Mutating a nanobody against a Bacteroidota nucleotidyltransferase domain-containing protein

The target is a nucleotidyltransferase domain-containing protein from Bacteroidota: MFGLKDSDIEAMNHVLRAFPGIEEAVIFGSRAMGNYRRGSDVDIALFGEGVDVDTAQKVAWQLNEETLMPYRFDVLSYANISNPDLRDHIRRVGLTLYSTNPHRIAGEPVEEYLKSK

The starting nanobody, numbered sequentially rather than by an antibody scheme: QVQLVESGGGLVQAGGSLRLSCAASGSIFNINSMGWYRQAPGKERELVAAIKSNGFILYADSVKGRFTISRDNAKNTVYLQMNSLKPEDTAVYYCNFIEVDDSSGYRDYYEYWGKGTPVTVSS

Computed backbone of the complex, before any changes:
């Protein structure tokens, strides 16, 4: 899924679970659209109360520096994105990677999460 | 062309020690990580220990406190010191290197694997 191995997704989820404010983490960009390359960045948007730029930076650091995955991770706090085109892109193409809601599954559109808020 | 050569495996009594070595032949320009995996008969391959170029070290819970990973960057060599060995440590041990190349604007990565070195721990 997303051009990532199951072991990659589990390693990512392990990092995300350590941040209790994260309600939803969403893949966007080429890996969500399906036009990625093997070496494409992994673009992640974080949702949740108190999930700020500092949280996104800490998640990015752990994913890039404290896992064995070879990818380059870009991590954003959705609430702190000022560019409306980028926010629209994420809403339109974003797919759930991780959720604290047990009824949500990886690969579901992020707009279903946003509708429930 | 890069080849990985493991050494140091063998038969050892429970409670004993072994030191595995793995060296890369050929040129590797930007090593992201070096590590050890193992596979016992009938089981999936599992991570044992890895060390990243940035100094981050990861151990499987089953080996923490008993195994120590280290490296010699001048020789492109990774080591695994295995102490207090148990029969459950019996497996074929594989060396792994990950090389990265960012020159294309994408993060190209290359995985290298050794042929494996058998370790048998008898009770």
């Amino acid at each position: 899924m997303f051009g990532l191995k199951d072991s990659d997704i589990e390693a990512m989820n392990h990092v995300l679970r350590a941040f209790p404010g994260i309600e939803e983490a969403v893949i966007f960009g080429s890996r969500a659209m399906g036009n990625y390359r093997r070496g494409s960045d992994v673009d992640i948007a974080l949702f949740g109360e108190g999930v700020d730029v500092d949280t996104a930076q800490k998640v990015a650091w752990q994913l890039n520096e404290e896992t064995l995955m070879p990818y380059r991770f870009d991590v954003l706090s959705y609430a702190n994105i000022s560019n409306p085109d980028l926010r629209d892109h994420i809403r339109r193409v974003g797919l759930t990677l991780y959720s604290t809601n047990p009824h949500r599954i990886a690969g579901e559109p992020v707009e279903e999460y946003l509708k429930s808020k | 062309q890069v080849q990985l050569v493991e050494s140091g495996g063998g038969l050892v009594q429970a409670g004993g020690s072994l030191r595995l070595s793995c060296a890369a032949s050929g040129s590797i320009f930007n090593i992201n990580s070096m590590g050890w995996y193992r596979q016992a008969p009938g089981k999936e391959r599992e991570l044992v220990a890895a060390i990243k170029s940035n100094g981050f070290i990861l151990y499987a819970d089953s080996v923490k406190g008993r195994f120590t990973i280290s490296r010699d960057n001048a020789k492109n060599t990774v080591y695994l010191q295995m102490n207090s060995l148990k029969p459950e440590d019996t497996a074929v041990y594989y060396c792994n290197f990950i090389e990265v190349d960012d020159s294309s604007g994408y993060r190209d990565y290359y995985e290298y694997w050794g042929k494996g070195t058998p370790v048998t721990v008898s009770s």

Every structure and outcome here is a computed prediction, with no laboratory measurement behind it.

Imagine a mutant carrying A50L, Y106D and Y109F. The binder's Ala50, in CDR2, rests on target Leu68. In CDR3, Tyr106 lies against target Arg37, Gly39 and Ser40, and Tyr109 against Arg38, Pro70 and Tyr71. How would affinity compare with the start?

Prediction: Far lower, so the starting design stays. The mutant has no reliable binding pose, which leaves the responsible mutation unknown.

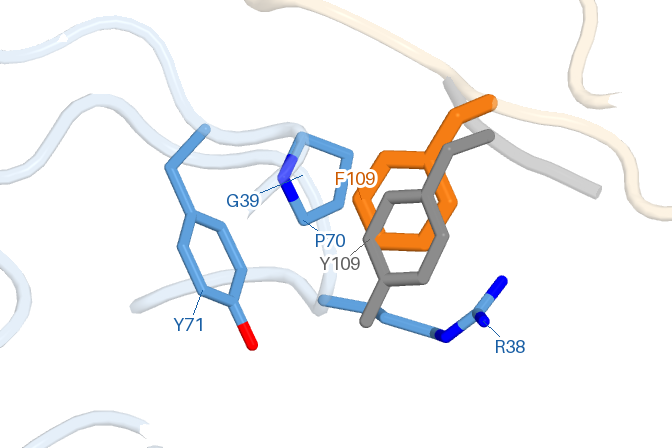
Y109F, with the old side chain gray, the new one orange, and target Arg38, Gly39, Pro70 and Tyr71 blue. Each close-up shows one of several predicted models, with close polar atoms joined by dashes; a bond that most other predictions lack is treated as absent in the text.

In CDR2, Ala50 and Leu58 both meet target Leu68, while Phe56 leans on target Glu66. Would A50F, F56N and L58F compromise the binder's hold?

Prediction: Yes, severely, and they are dropped. No convincing complex emerges. Two new rings may crowd target Leu68, or the ring at binder position 56 may be missed.

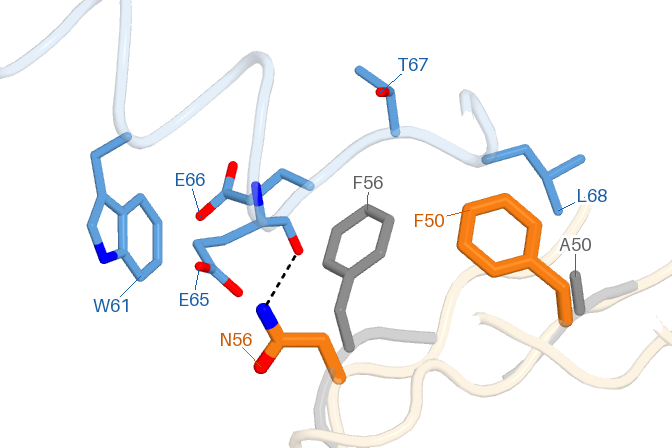
F56N and A50F near target Glu66, Thr67 and Leu68.

The binder's Ser33, in CDR1, has no steady contact. In CDR3, Asp102 forms a salt bridge with target Arg72, while Arg107 sits near that same positive charge and hydrogen-bonds to the backbone of target Gly39 and Pro70. Would you expect S33V, D102E and R107Y to destabilise the complex?

Prediction: No, the complex is likely stabilised, and this becomes the best design so far. Val33 grazes target Leu68, and Glu102 keeps the salt bridge. Tyr107 lies against target Gly39 and Arg72, keeping the Pro70 bond but not the Gly39 bond, while binder Tyr106 leaves Gly39 and Ser40. Replacing charge repulsion with ring packing plausibly helps, though no mutation is tested alone.

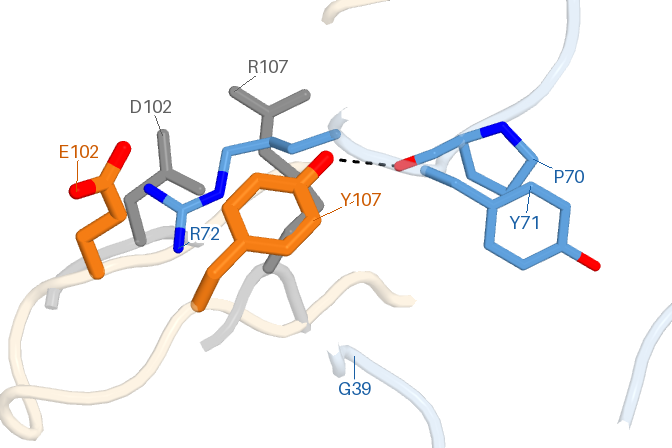
R107Y and D102E beside target Gly39, Pro70 and Arg72.

Next to the binder's new Tyr107, Asp108 brushes target Arg38 and Gly39, and Tyr109 hydrogen-bonds twice to Arg38 while packing against it. Claim: the Y107F, D108F, Y109H mutant binds better. Agree or disagree?

Prediction: Disagree; it is expected to bind far worse and is discarded. Phe107 packs along target Pro70 to Arg72 but trades the Pro70 hydrogen bond for a backbone bond to Gly39. Phe108 covers target Arg38 and Gly39. His109 bonds to target Pro70 but retains only its backbone bond to Arg38. Either tyrosine's lost contacts could explain the drop.

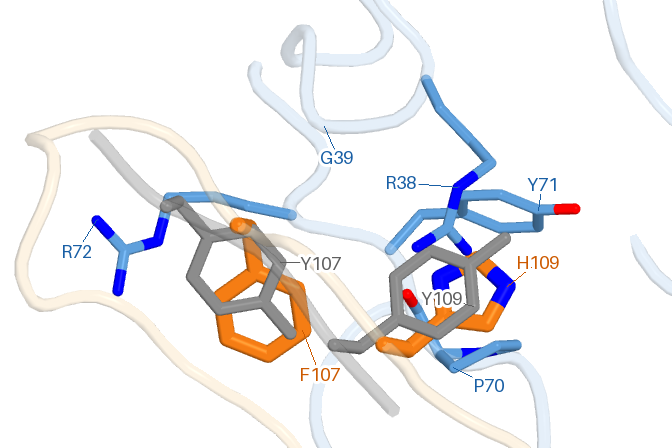
Y107F and Y109H among target Arg38, Gly39, Pro70, Tyr71 and Arg72.

The binder's Asn54, in CDR2, hydrogen-bonds to the backbone and side chain of target Glu65. Leu58 touches target Leu68, and Tyr107 spans target Gly39, Pro70 and Arg72. What do N54T, L58S and Y107A do to affinity?

Prediction: They lower it sharply and are not kept. The binder cannot be placed reliably, perhaps because three contact points change at once.

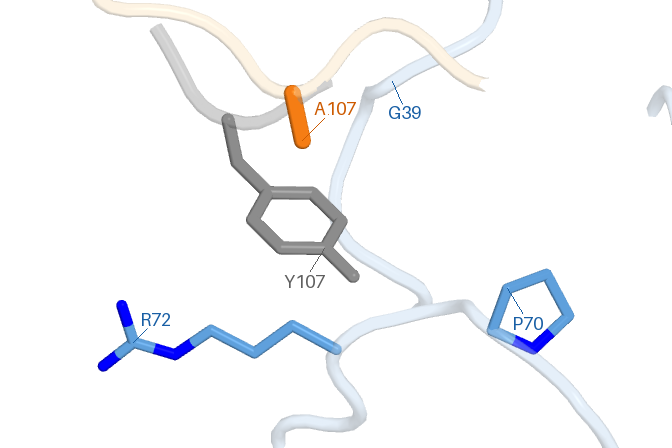
Y107A with target Gly39, Pro70 and Arg72.

Imagine changing CDR3 by Y107Q, D108E and Y110F. Tyr107 is well packed, whereas Asp108 and Tyr110 only skim the target around Arg38. How would affinity compare with the best design so far?

Prediction: Much lower, so nothing carries forward. Gln107 makes just a backbone bond to target Gly39, Glu108 has no steady contact, and Phe110 still skims Arg38. The missing ring at 107 is the likeliest cause.

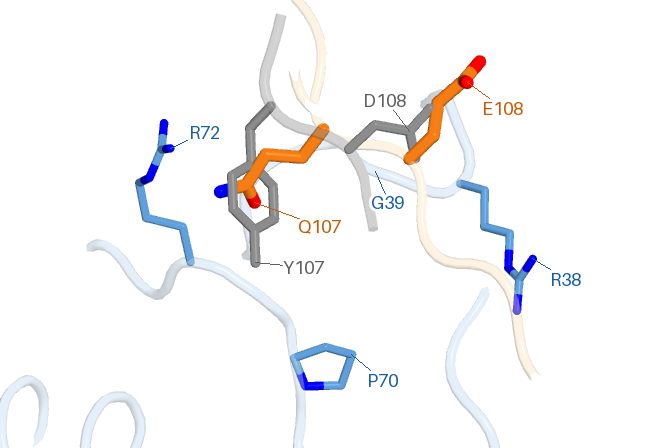
Y107Q and D108E near target Arg38, Gly39, Pro70 and Arg72.

N32H alters a CDR1 residue with no steady contact, N54S replaces the partner of target Glu65, and Y107R restores arginine beside target Arg72. Would these mutations compromise the hold?

Prediction: Yes, they likely weaken it, and they are set aside. His32 grazes target Met69, and Ser54 loses both Glu65 bonds. Arg107 bonds to target Gly39 and packs against Tyr71 and Arg72, but lacks the Pro70 bond. Lost hydrogen bonds and neighbouring positive charges may both contribute.

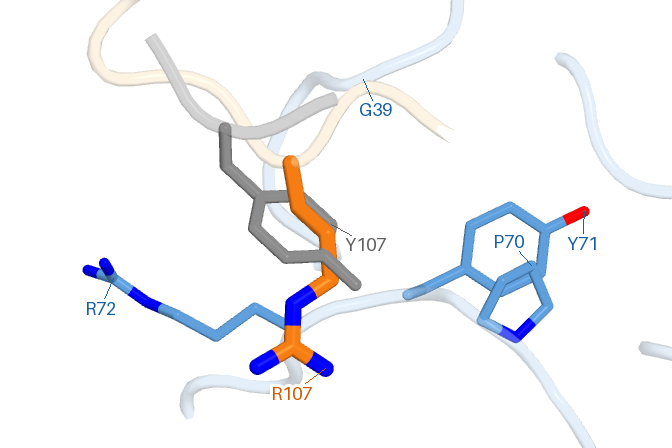
Y107R beside target Gly39, Pro70, Tyr71 and Arg72.

The binder's Asn54 holds target Glu65, Tyr106 rests on target Arg37, and Tyr107 on target Gly39 and Arg72. Would you expect N54A, Y106E and Y107L to destabilise the complex?

Prediction: Yes, greatly, so the mutant is dropped. Glu106 gains a salt bridge to target Arg37, but Ala54 loses the Glu65 bonds and Leu107 reaches only Gly39. One new charge pair apparently cannot repay those losses.

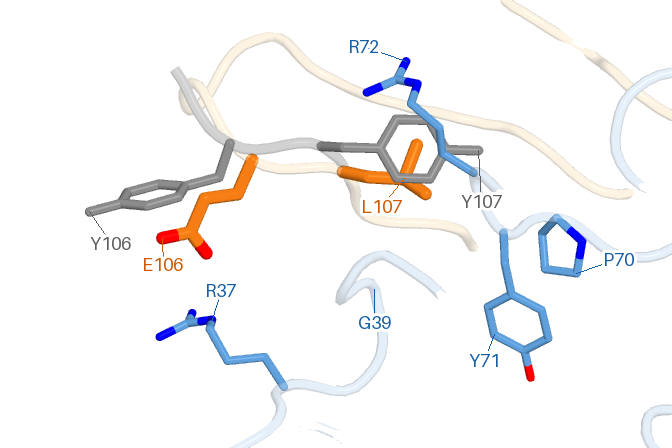
Y107L and Y106E with target Arg37, Gly39, Pro70 and Arg72.

The binder's Leu58 sits against target Leu68, and Ile98, in CDR3, lightly touches target Leu68 and Pro70. Claim: the L58S, I98Y mutant binds better. Agree or disagree?

Prediction: Disagree; modelled binding is about equal, and the best design so far stands. Ser58 still meets target Leu68, and Tyr98 settles on target Pro70. Position 58 may not need leucine, although the two effects could cancel.

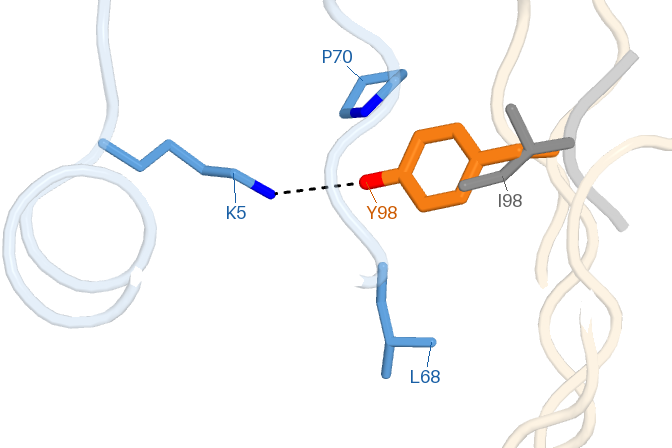
I98Y near target Lys5, Leu68 and Pro70.

L58I reshapes a contact with target Leu68, and Y107D puts an acid in place of the ring on target Gly39 and Arg72. What does the pair do to affinity?

Prediction: It lowers it greatly and is rejected. Asp107 pairs with target Arg37 instead of Arg72. The binder's Tyr106 loses Arg37 and its Glu102 loses the Arg72 salt bridge, while Ile58 stays on Leu68. The new charge seems to pull CDR3 out of its arrangement.

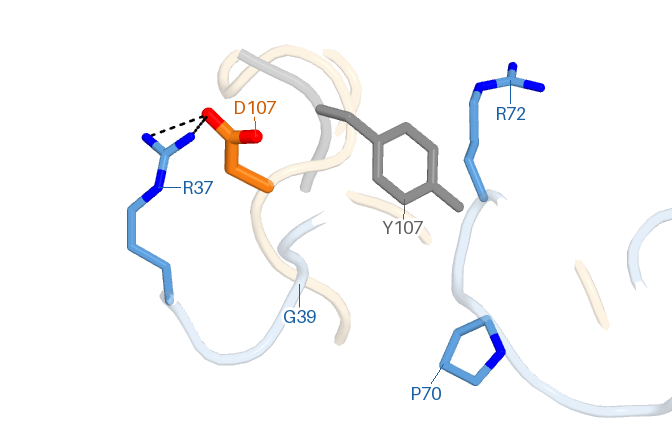
Y107D among target Arg37, Gly39, Pro70 and Arg72.

Imagine a mutant with D108E and Y109T, replacing a light touch on target Arg38 and Gly39 and a ring spanning target Arg38, Pro70 and Tyr71. How would its affinity compare?

Prediction: Far lower, and neither mutation is kept. Thr109 retains only target Pro70, and binder Lys52 slips off target Leu68. New salt bridges, from Glu108 to target Arg37 and Glu111 to target Lys5, do not compensate. Threonine is probably too short to span the tyrosine's site.

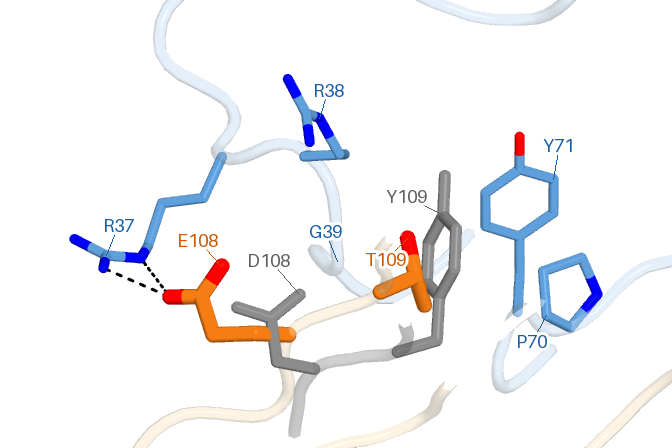
Y109T and D108E beside target Arg37, Arg38, Pro70 and Tyr71.

The binder's Asn32 has no steady partner, and its Leu58 lies on target Leu68. Would you expect N32L and L58K to destabilise the complex?

Prediction: No, it is likely stabilised, and both mutations join the best design so far. Leu32 brushes target Met69 and Pro70, while Lys58 still packs against Leu68, presumably through its hydrocarbon stem. Extra nonpolar contact may help, but these small changes do not clearly explain the gain.

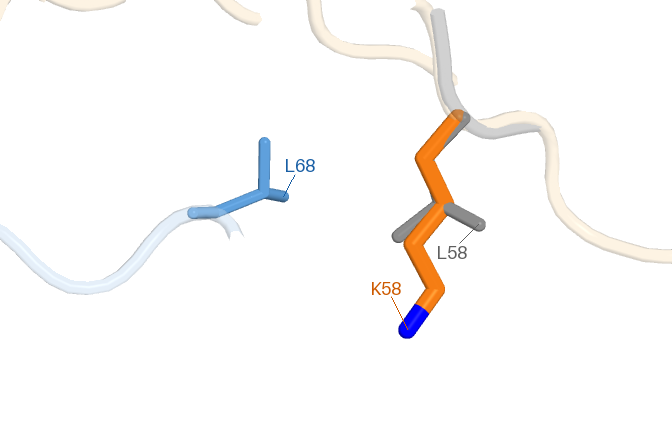
L58K beside target Leu68.

The binder's Phe56 now covers target Glu66, Thr67 and Leu68, and Tyr109 still spans target Arg38, Pro70 and Tyr71. Claim: the F56K, Y109D mutant binds better. Agree or disagree?

Prediction: Disagree; computed binding is far worse, and the mutant is discarded. Although both new charges look complementary to the target, no dependable pose appears. Ring packing probably matters more at one or both sites.

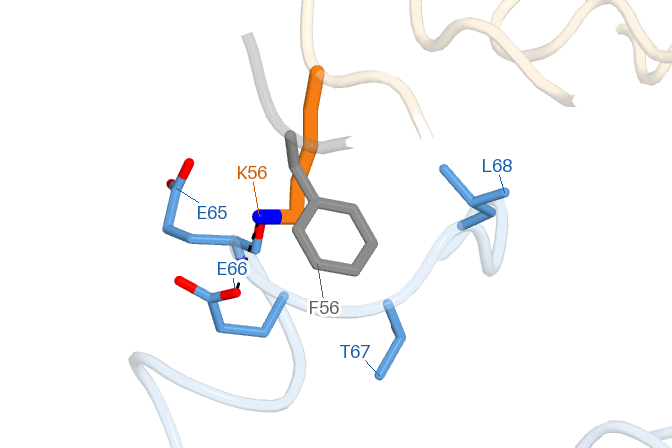
F56K with target Glu65, Glu66, Thr67 and Leu68.

Neither Phe29 in CDR1 nor Val100 in CDR3 steadily touches the target. What do F29S and V100I do to affinity?

Prediction: They leave it roughly unchanged and are not adopted. Ser29 remains out of contact and Ile100 only grazes target Pro70, apparently too little to matter.

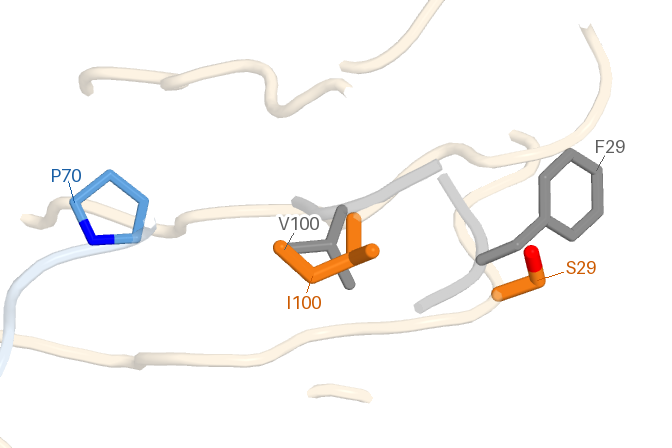
V100I and F29S, shown with target Pro70.

Imagine pairing V100I with D108E. The binder's Val100 lacks a steady contact, but its Asp108 now forms a salt bridge with target Arg38. How would affinity compare?

Prediction: About the same, so the best design so far remains. Ile100 again grazes target Pro70, Glu108 loses the bridge, and Tyr109 gains contact with target Gly39. That bridge appears dispensable here.

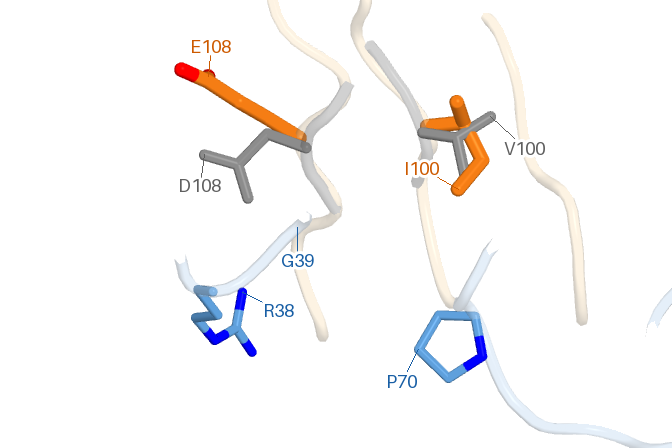
D108E and V100I near target Arg38, Gly39 and Pro70.

The binder's Val33 skims target Leu68, Phe56 covers target Glu66 to Leu68, and Tyr107 engages target Gly39, Pro70 and Arg72. Would V33E, F56D and Y107N compromise the hold?

Prediction: Yes, severely, and all are dropped. No trustworthy pose remains. Losing two rings and bringing acids toward target Glu66 and Leu68 are both plausible causes.

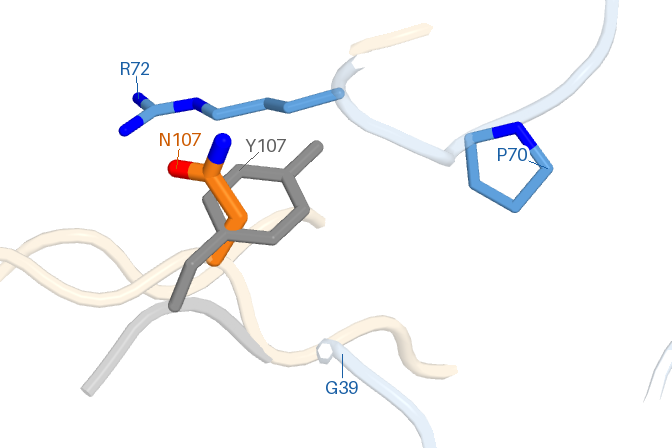
Y107N, laid onto the earlier design's pose, with target Gly39, Pro70 and Arg72.

The best design overall carries N32L, S33V, L58K, D102E and R107Y. It has a confidently modelled interface and is predicted to bind far better than the start: QVQLVESGGGLVQAGGSLRLSCAASGSIFNILVMGWYRQAPGKERELVAAIKSNGFIKYADSVKGRFTISRDNAKNTVYLQMNSLKPEDTAVYYCNFIEVDESSGYYDYYEYWGKGTPVTVSS

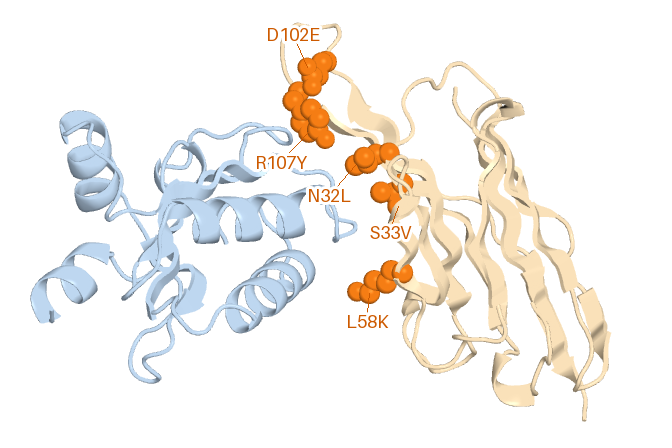
The final complex, with the target pale blue, the binder pale orange and the mutated side chains as orange spheres.

The predictions favor two tyrosines in CDR3: Tyr107, against target Gly39 and Arg72 and bonded to the Pro70 backbone, and Tyr109, across target Arg38, Pro70 and Tyr71. Every mutant replacing either fares worse, though always alongside other mutations. Supporting them are an acid at binder position 102 for target Arg72, and Tyr106 on target Arg37.

In CDR2, the favored design keeps Asn54 bonded to target Glu65 and Lys52 to the backbone of target Asn64 and Thr67. It surrounds target Leu68 with small Ala50, aromatic Phe56, Lys58 and framework Leu47. Binder positions 29, 58, 98, 100 and 108 appear more tolerant. The predictions argue against crowding target Leu68 with extra rings, against arginine at binder position 107, and against trading the interface's aromatic side chains for charges, even where an opposite charge lies close by.